The target is the M48 family peptidase from Corynebacterium falsenii.

Target sequence: MNLDTLASQVSRRLGEQVDLDVRLSARRKKTVSVRQEGETYVVLAPKAMSQDHLAELAVDMIERLRKRNGKARGAAAGDNEDLRKRAEFLNRRYLQSKATVGEVVWVTNMTTRWASCTPSTSKIRVSHRLQLVPEYVLDSVLIHELVHTFIPDHGKEFRSWEAKAPDLQRAQGYLEAYRRWGFDRGN

Starting minibinder sequence: NDEEELEKFLKKFKSAKEMKDFIRKNLPNYDIVVGSESEEEEIEAYKEIMRELYDEILEILKKLQ

Modelled complex:
């Protein structure tokens, strides 16, 4: 087992670089544990375990920890302020600064949609489930909600503004797959 | 002593599910996967994990009082 390639493999599958401290134990035979210590995930695994199996488990376990905690590291507000700054960038870059960027926050209680916008306050709430997706997916969701601040319905004009999001169709395919096969997120 | 207190606490669990639920509720930054062929194996694996975490478990027990 090569621990450097394991860490890279896990980071690729999670869609971001994560700090792994992998410790192999001769004492453990069938038990894997993950503990988050600050920004590091400490993985304790059986010495005889295959790298591919451990990588799959570690990805699943880290995703469960992040889901359970709501504001895991992918959030360190990566945080609400960082999310807001991303929304401001997208507004300037793709929407000609036509949107109003109000409060933008991660939330843990949104299960039936990926995000929402309250037009009267321009507050955007984004499901914490999107903390682990590729950036183009998050961007497409943010742009969608930003367009709601200046276009009230989902008609032709809305869709023309939404289409300015880079990789929109790829992002929509990703989210559809996530919704259909996001079964791992519920463990 | 603290080791005896932990062992007494571990004896209170009657199922693997109860132990799993305790861990999930009280250790939010910790996750565990146990491969086992029986509930008896699973229970022993959870007990071993809780022994590795005895400082954390004892701290939790103090908060529950």
């Amino acid at each position: 087992m090569n621990l450097d390639t394991l860490a890279s493999q896990v980071s690729r599958r999670l869609g971001e670089q994560v700090d792994l401290d992998v410790r192999l134990s001769a004492r453990r035979k069938k038990t894997v544990s993950v503990r988050q210590e600050g920004e590091t995930y400490v993985v304790l695994a059986p010495k005889a375990m295959s790298q591919d199996h451990l990588a799959e488990l570690a990805v699943d376990m880290i995703e469960r920890l992040r889901k359970r905690n709501g504001k895991a590291r992918g959030a360190a507000a990566g945080d609400n302020e960082d999310l807001r700054k991303r929304a401001e960038f997208l507004n300037r870059r793709y929407l000609q600064s036509k949107a109003t960027v109000g409060e933008v926050v991660w939330v843990t209680n949104m299960t039936t949609r990926w995000a929402s916008c309250t037009p009267s306050t321009s507050k955007i709430r984004v499901s914490h489930r999107l903390q682990l997706v590729p950036e183009y997916v998050l961007d497409s969701v943010l742009i969608h909600e930003l367009v709601h601040t200046f276009i009230p319905d989902h008609g032709k004009e809305f869709r023309s503004w939404e289409a300015k999001a880079p990789d929109l169709q790829r992002a929509q395919g990703y989210l559809e797959a996530y919704r259909r096969w996001g079964f791992d997120r519920g463990n | 002593n603290d080791e005896e207190e932990l062992e007494k606490f571990l004896k209170k669990f009657k199922s693997a599910k109860e132990m799993k639920d305790f861990i999930r509720k009280n250790l939010p930054n910790y996750d565990i996967v146990v491969g086992s062929e029986s509930e008896e194996e699973e229970i022993e694996a959870y007990k071993e994990i809780m022994r590795e975490l005895y400082d954390e478990i004892l701290e939790i027990l103090k908060k529950l009082q």

All complexes described here are modeled, and all binding outcomes are predictions from those models, not measurements.

Our model suggests that p.Val33Trp enhances recognition of the target. Position 33 lies on the binder's strand, where valine shares a backbone hydrogen bond with target Val32 and touches target Leu57 and Met61. Tryptophan keeps these contacts and adds side-chain contact with target Lys30, Thr31, Val32, Met49 and His53. Its large ring probably covers a partly hydrophobic surface that valine leaves open. This variant becomes the reference, the design on which the next step builds.

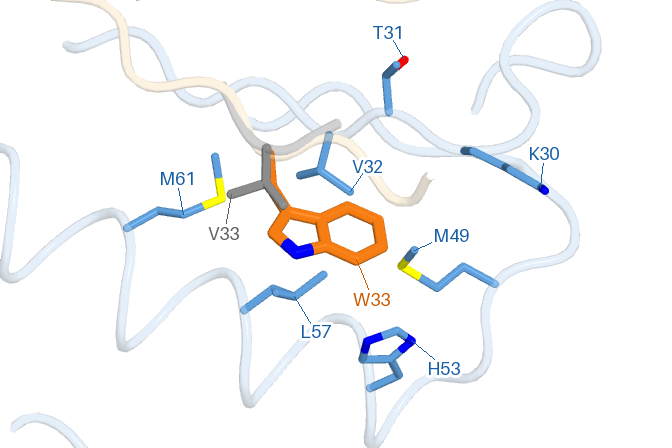
Close-up of p.Val33Trp (old side chain gray, new one orange, target residues blue) with target Val32, Met49, His53, Leu57 and Met61. Each close-up shows one of several predicted models, with close polar atoms joined by dashes; only those that persist from model to model count as bonds in the text.

Against the target, the p.Tyr30Asp form is predicted to perform on a par with the reference. On the binder's strand, Tyr30 rests against target Arg35 and makes a backbone hydrogen bond to target Arg68. Aspartate preserves both and adds a salt bridge to Arg35, which may only make up for losing the ring. Tyr30 stays.

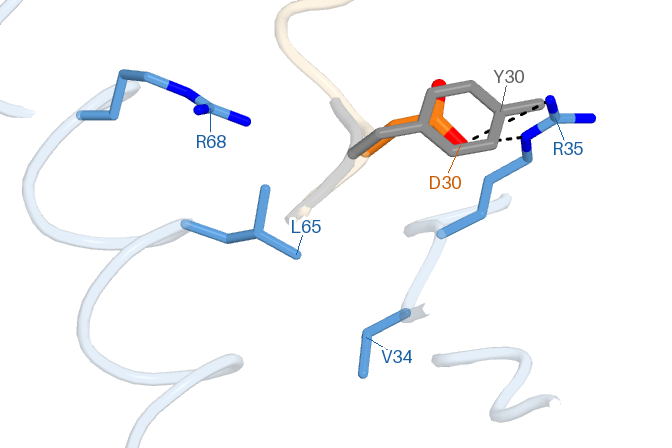
Close-up of p.Tyr30Asp with target Val34, Arg35, Leu65 and Arg68.

With p.Asp31Arg + p.Gly35Ile + p.Glu52Pro, the binder is expected to grip the target far worse, and the model cannot place it reliably. In the reference, strand residue Asp31 forms salt bridges with target Arg64 and Arg68, loop residue Gly35 bonds to the backbone of target Lys30, and Glu52 in helix 3 pairs with target Arg28. Charge repulsion, crowding and a proline-distorted helix are all plausible causes, but this step cannot separate them. The set is dropped.

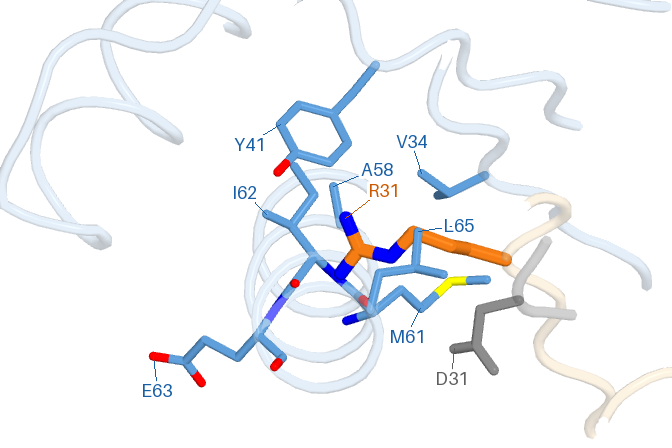
Close-up of p.Asp31Arg, with the variant laid onto the earlier design's pose, showing target Val34, Met61, Ile62 and Leu65.

Assessed in the model, p.Tyr30Phe performs like the reference. Phenylalanine retains the contacts with target Arg35 and Arg68 and also reaches target Ser33, while binder Trp33 loses touch with target Lys30 and Thr31. The tyrosine hydroxyl appears dispensable, but the reference is unchanged.

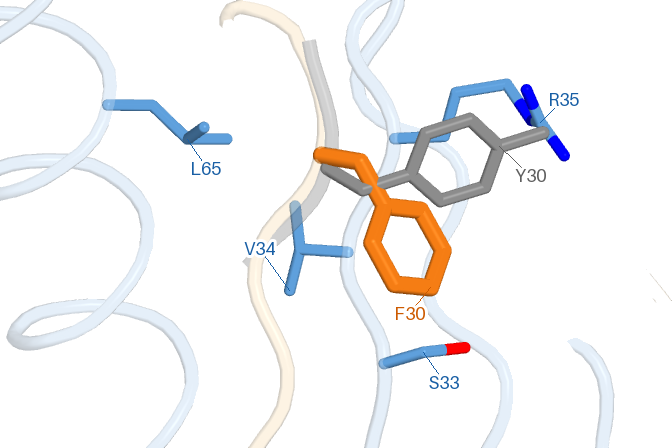
Close-up of p.Tyr30Phe with target Ser33, Val34, Arg35 and Leu65.

The predicted binding call for p.Ile49Glu is no change. In the binder's helix 3, isoleucine sits against target Thr31, whereas glutamate forms a salt bridge with target Arg28. Trading a nonpolar contact for a charge pair seems to come out even, and Ile49 remains.

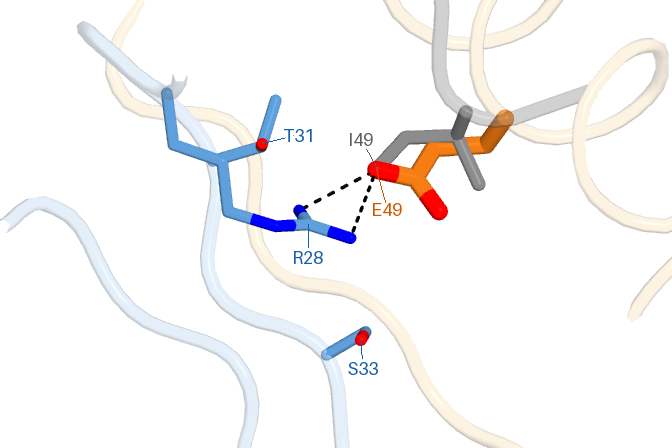
Close-up of p.Ile49Glu with target Arg28, Thr31 and Ser33.

The complex with the p.Val34Ile variant is computed to be about as tight as with the reference. Valine on the binder's strand contacts target Thr31, and the longer isoleucine only grazes target Lys30 and Thr31. The extra carbon apparently finds nothing to fill, so valine is kept.

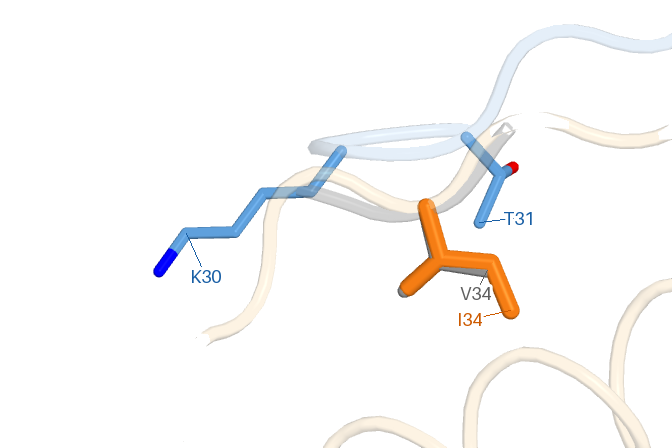
Close-up of p.Val34Ile with target Lys30 and Thr31.

Our model suggests that p.Trp33Ile + p.Glu41Pro + p.Ala45Arg severely hinders recognition of the target, leaving no trustworthy arrangement of the complex. The replacements remove the broad tryptophan contact and the salt bridge from binder Glu41 to target Lys30. They also put a long cation where alanine only brushes target Thr31. Both 41 and 45 are in helix 3, which proline could disturb. No single replacement can be blamed from this step, and none is kept.

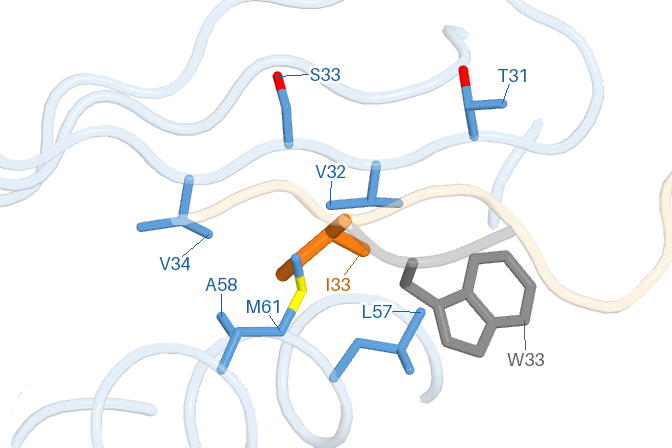
Close-up of p.Trp33Ile, with the variant laid onto the earlier design's pose, showing target Thr31, Val32, Leu57 and Met61.

Against the target, the p.Trp33Ile form alone is predicted to perform worse than the reference. The backbone bond to target Val32 survives, but the side chain now reaches only target Met61, and binder Asp31 loses its salt bridge to target Arg68. Like valine, isoleucine seems too small for this site. The loss is milder than in the previous step, suggesting that the helix replacements added harm there. Trp33 stays.

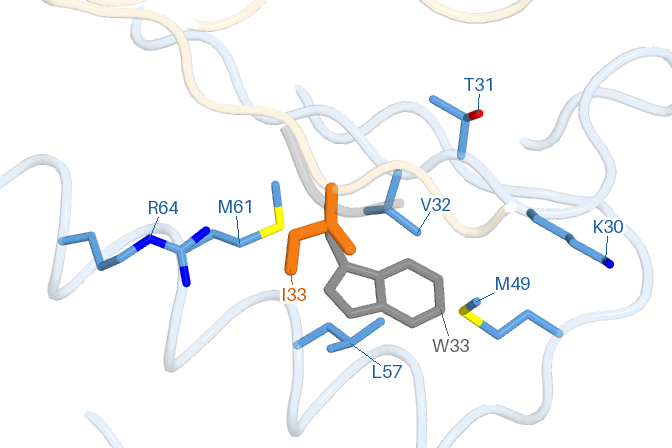
Close-up of p.Trp33Ile with target Val32, Met49, Leu57 and Met61.

With p.Asp31Glu, the binder is expected to grip the target about the same. Aspartate bonds to the backbone of target Val34, touches target Met61 and Leu65, and pairs with target Arg64 and Arg68. Glutamate does all this and also lies along both arginines. The added length brings no evident benefit and is not adopted.

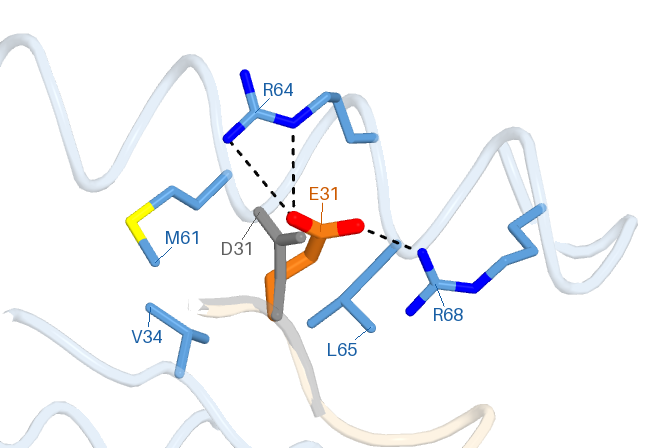
Close-up of p.Asp31Glu with target Val34, Met61, Arg64, Leu65 and Arg68.

Assessed computationally, p.Asp31Trp performs like the reference. The salt bridges disappear, but the backbone bond holds and the ring rests against target Met61, Arg64, Leu65 and Arg68. Surface contact can apparently stand in for charge pairing here. Asp31 is retained.

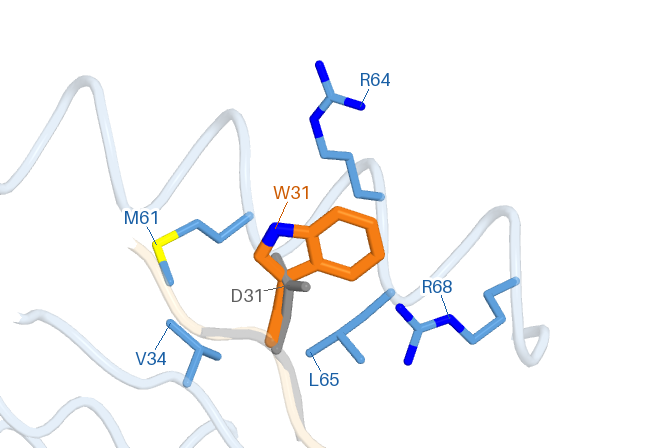
Close-up of p.Asp31Trp, with the old binder laid onto the new pose, showing target Val34, Met61, Arg64, Leu65 and Arg68.

The predicted binding call for p.Tyr30Leu is a gain. Leucine keeps the backbone bond to target Arg68, though in this model it lacks tyrosine's contact with target Arg35. Binder Asn29 gains contact with target Gln36 and a hydrogen bond to target Asn69, and binder Glu56 pairs with Arg35. However, the latter two bonds also appear with Phe30, which brings no gain, so the contacts do not fully explain the result. The variant, carrying Leu30 and Trp33, becomes the reference.

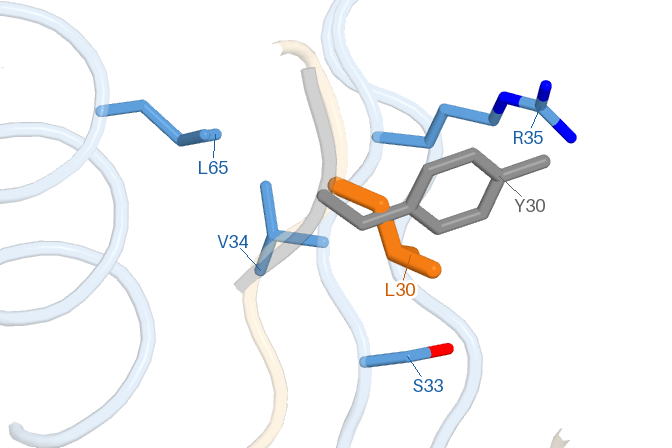
Close-up of p.Tyr30Leu with target Ser33, Val34, Arg35 and Leu65.

The complex with the p.Lys63Glu variant is computed to be about as tight as with the reference. Neither side chain makes lasting contact with the target from the end of the binder's helix 3, which probably explains why reversing the charge matters little. Lys63 stays.

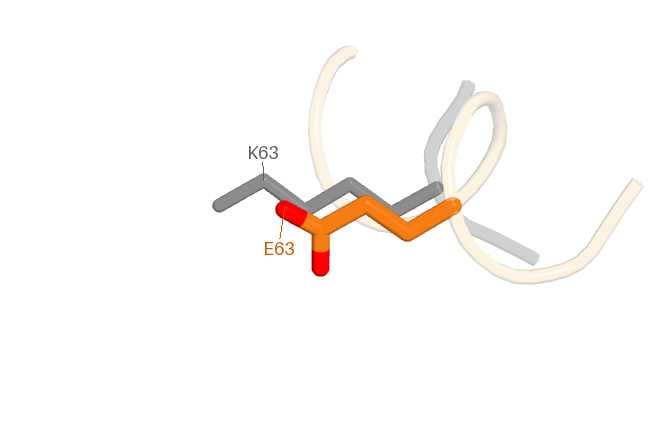
Close-up of p.Lys63Glu, with no target residue near enough to be drawn.

Our model suggests that p.Asn29Leu does not appreciably affect recognition of the target. In the loop before the binder's strand, leucine keeps the backbone bond and side-chain contact with target Gln36 but gives up the hydrogen bond to target Asn69. That bond seems nonessential. The reference is unchanged.

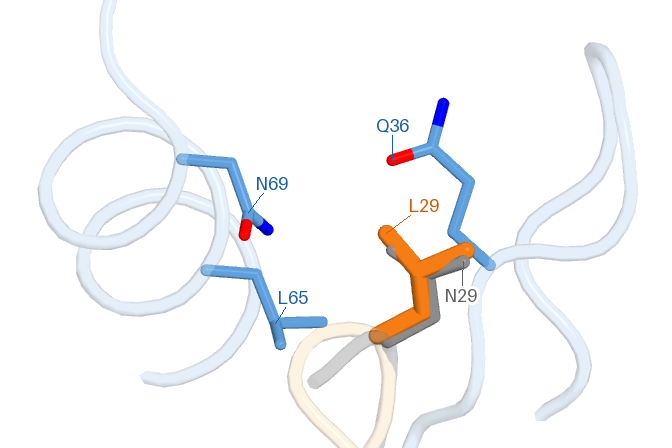
Close-up of p.Asn29Leu with target Gln36, Leu65 and Asn69.

Against the target, the p.Leu53Tyr form is predicted to perform worse than the reference. Leucine in the binder's helix 3 only skims target Arg35. Tyrosine makes fuller contact with it, while binder Arg24 loses contact with target Arg68. The bulkier ring may shift how the binder sits, though the contacts leave the cause uncertain. Leu53 is kept.

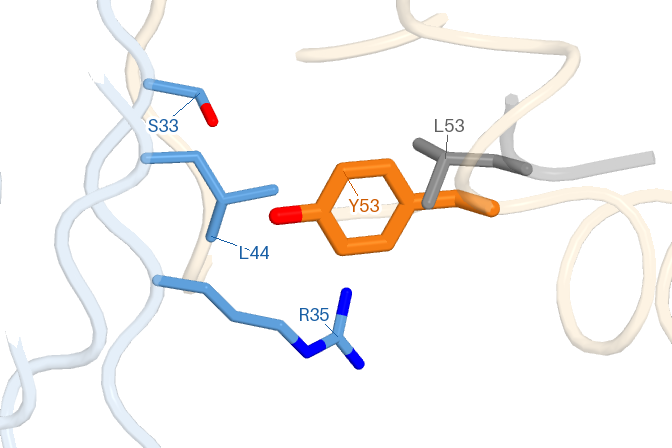
Close-up of p.Leu53Tyr with target Ser33, Arg35 and Leu44.

With p.Arg24Tyr + p.Asn29Leu + p.Ile43Met, the binder is expected to grip the target better. Arg24, in helix 2, holds a positive charge close to target Arg68, and tyrosine keeps the contact without the like charge. Leu29 again stays against target Gln36 and loses the bond to target Asn69. Position 43, in helix 3, has no stable target contact before or after, while binder Asp31 gains contact with target Arg64. Since p.Asn29Leu alone is neutral, relief of repulsion is a plausible explanation, but neither p.Arg24Tyr nor p.Ile43Met is tested alone. All three enter the reference.

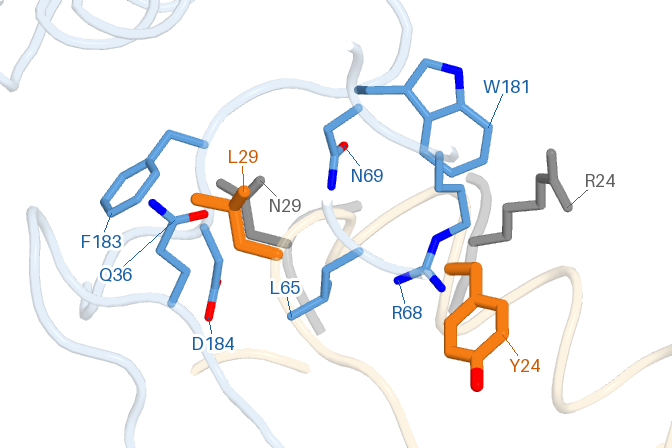
Close-up of p.Arg24Tyr and p.Asn29Leu, with the old binder laid onto the new pose, showing target Gln36, Leu65, Arg68 and Asn69.

Assessed in the model, p.Leu30Lys underperforms the reference by a wide margin, and its position on the target becomes uncertain. In the current reference, Leu30 touches target Arg35 and bonds through its backbone to target Arg68. Lysine is probably repelled by these arginines, which fits the tolerance of neutral and acidic residues here. Leu30 stays.

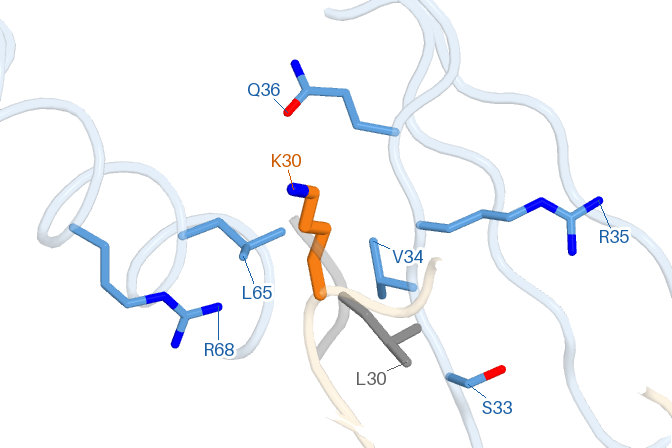
Close-up of p.Leu30Lys with target Ser33, Arg35, Gln36 and Arg68.

The best design overall carries p.Arg24Tyr + p.Asn29Leu + p.Tyr30Leu + p.Val33Trp + p.Ile43Met. It is predicted to bind far better than the starting design, with a confidently modeled interface.

Final sequence: NDEEELEKFLKKFKSAKEMKDFIYKNLPLLDIWVGSESEEEEMEAYKEIMRELYDEILEILKKLQ

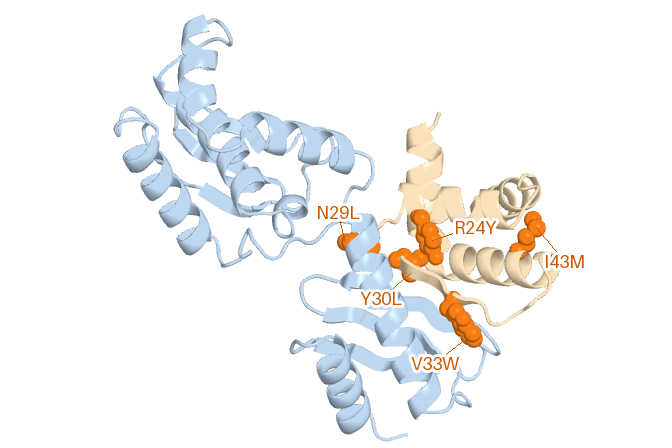
The whole final complex, with the target pale blue, the binder pale orange and side chains that differ from the start as orange spheres.

For this target, the predictions favor a binder that runs along the target's strand, with backbone bonds from binder positions 29, 31, 33 and 35 to target Gln36, Val34, Val32 and Lys30. Position 33 does best with a large aromatic side chain, tryptophan, reaching target Met49, His53, Leu57 and Met61. Position 30 does best with leucine, and position 31 accepts an acid or tryptophan beside target Arg64 and Arg68. The best design also sets Tyr24 against target Arg68 and pairs Glu52 and Glu56 with target Arg28 and Arg35, though their individual contributions are untested.

The predictions argue against smaller branched residues at 33, tyrosine at 53 and positive charge facing the target's arginines, most clearly lysine at 30. Prolines in helix 3 also warrant caution, although they appear only in combined replacements.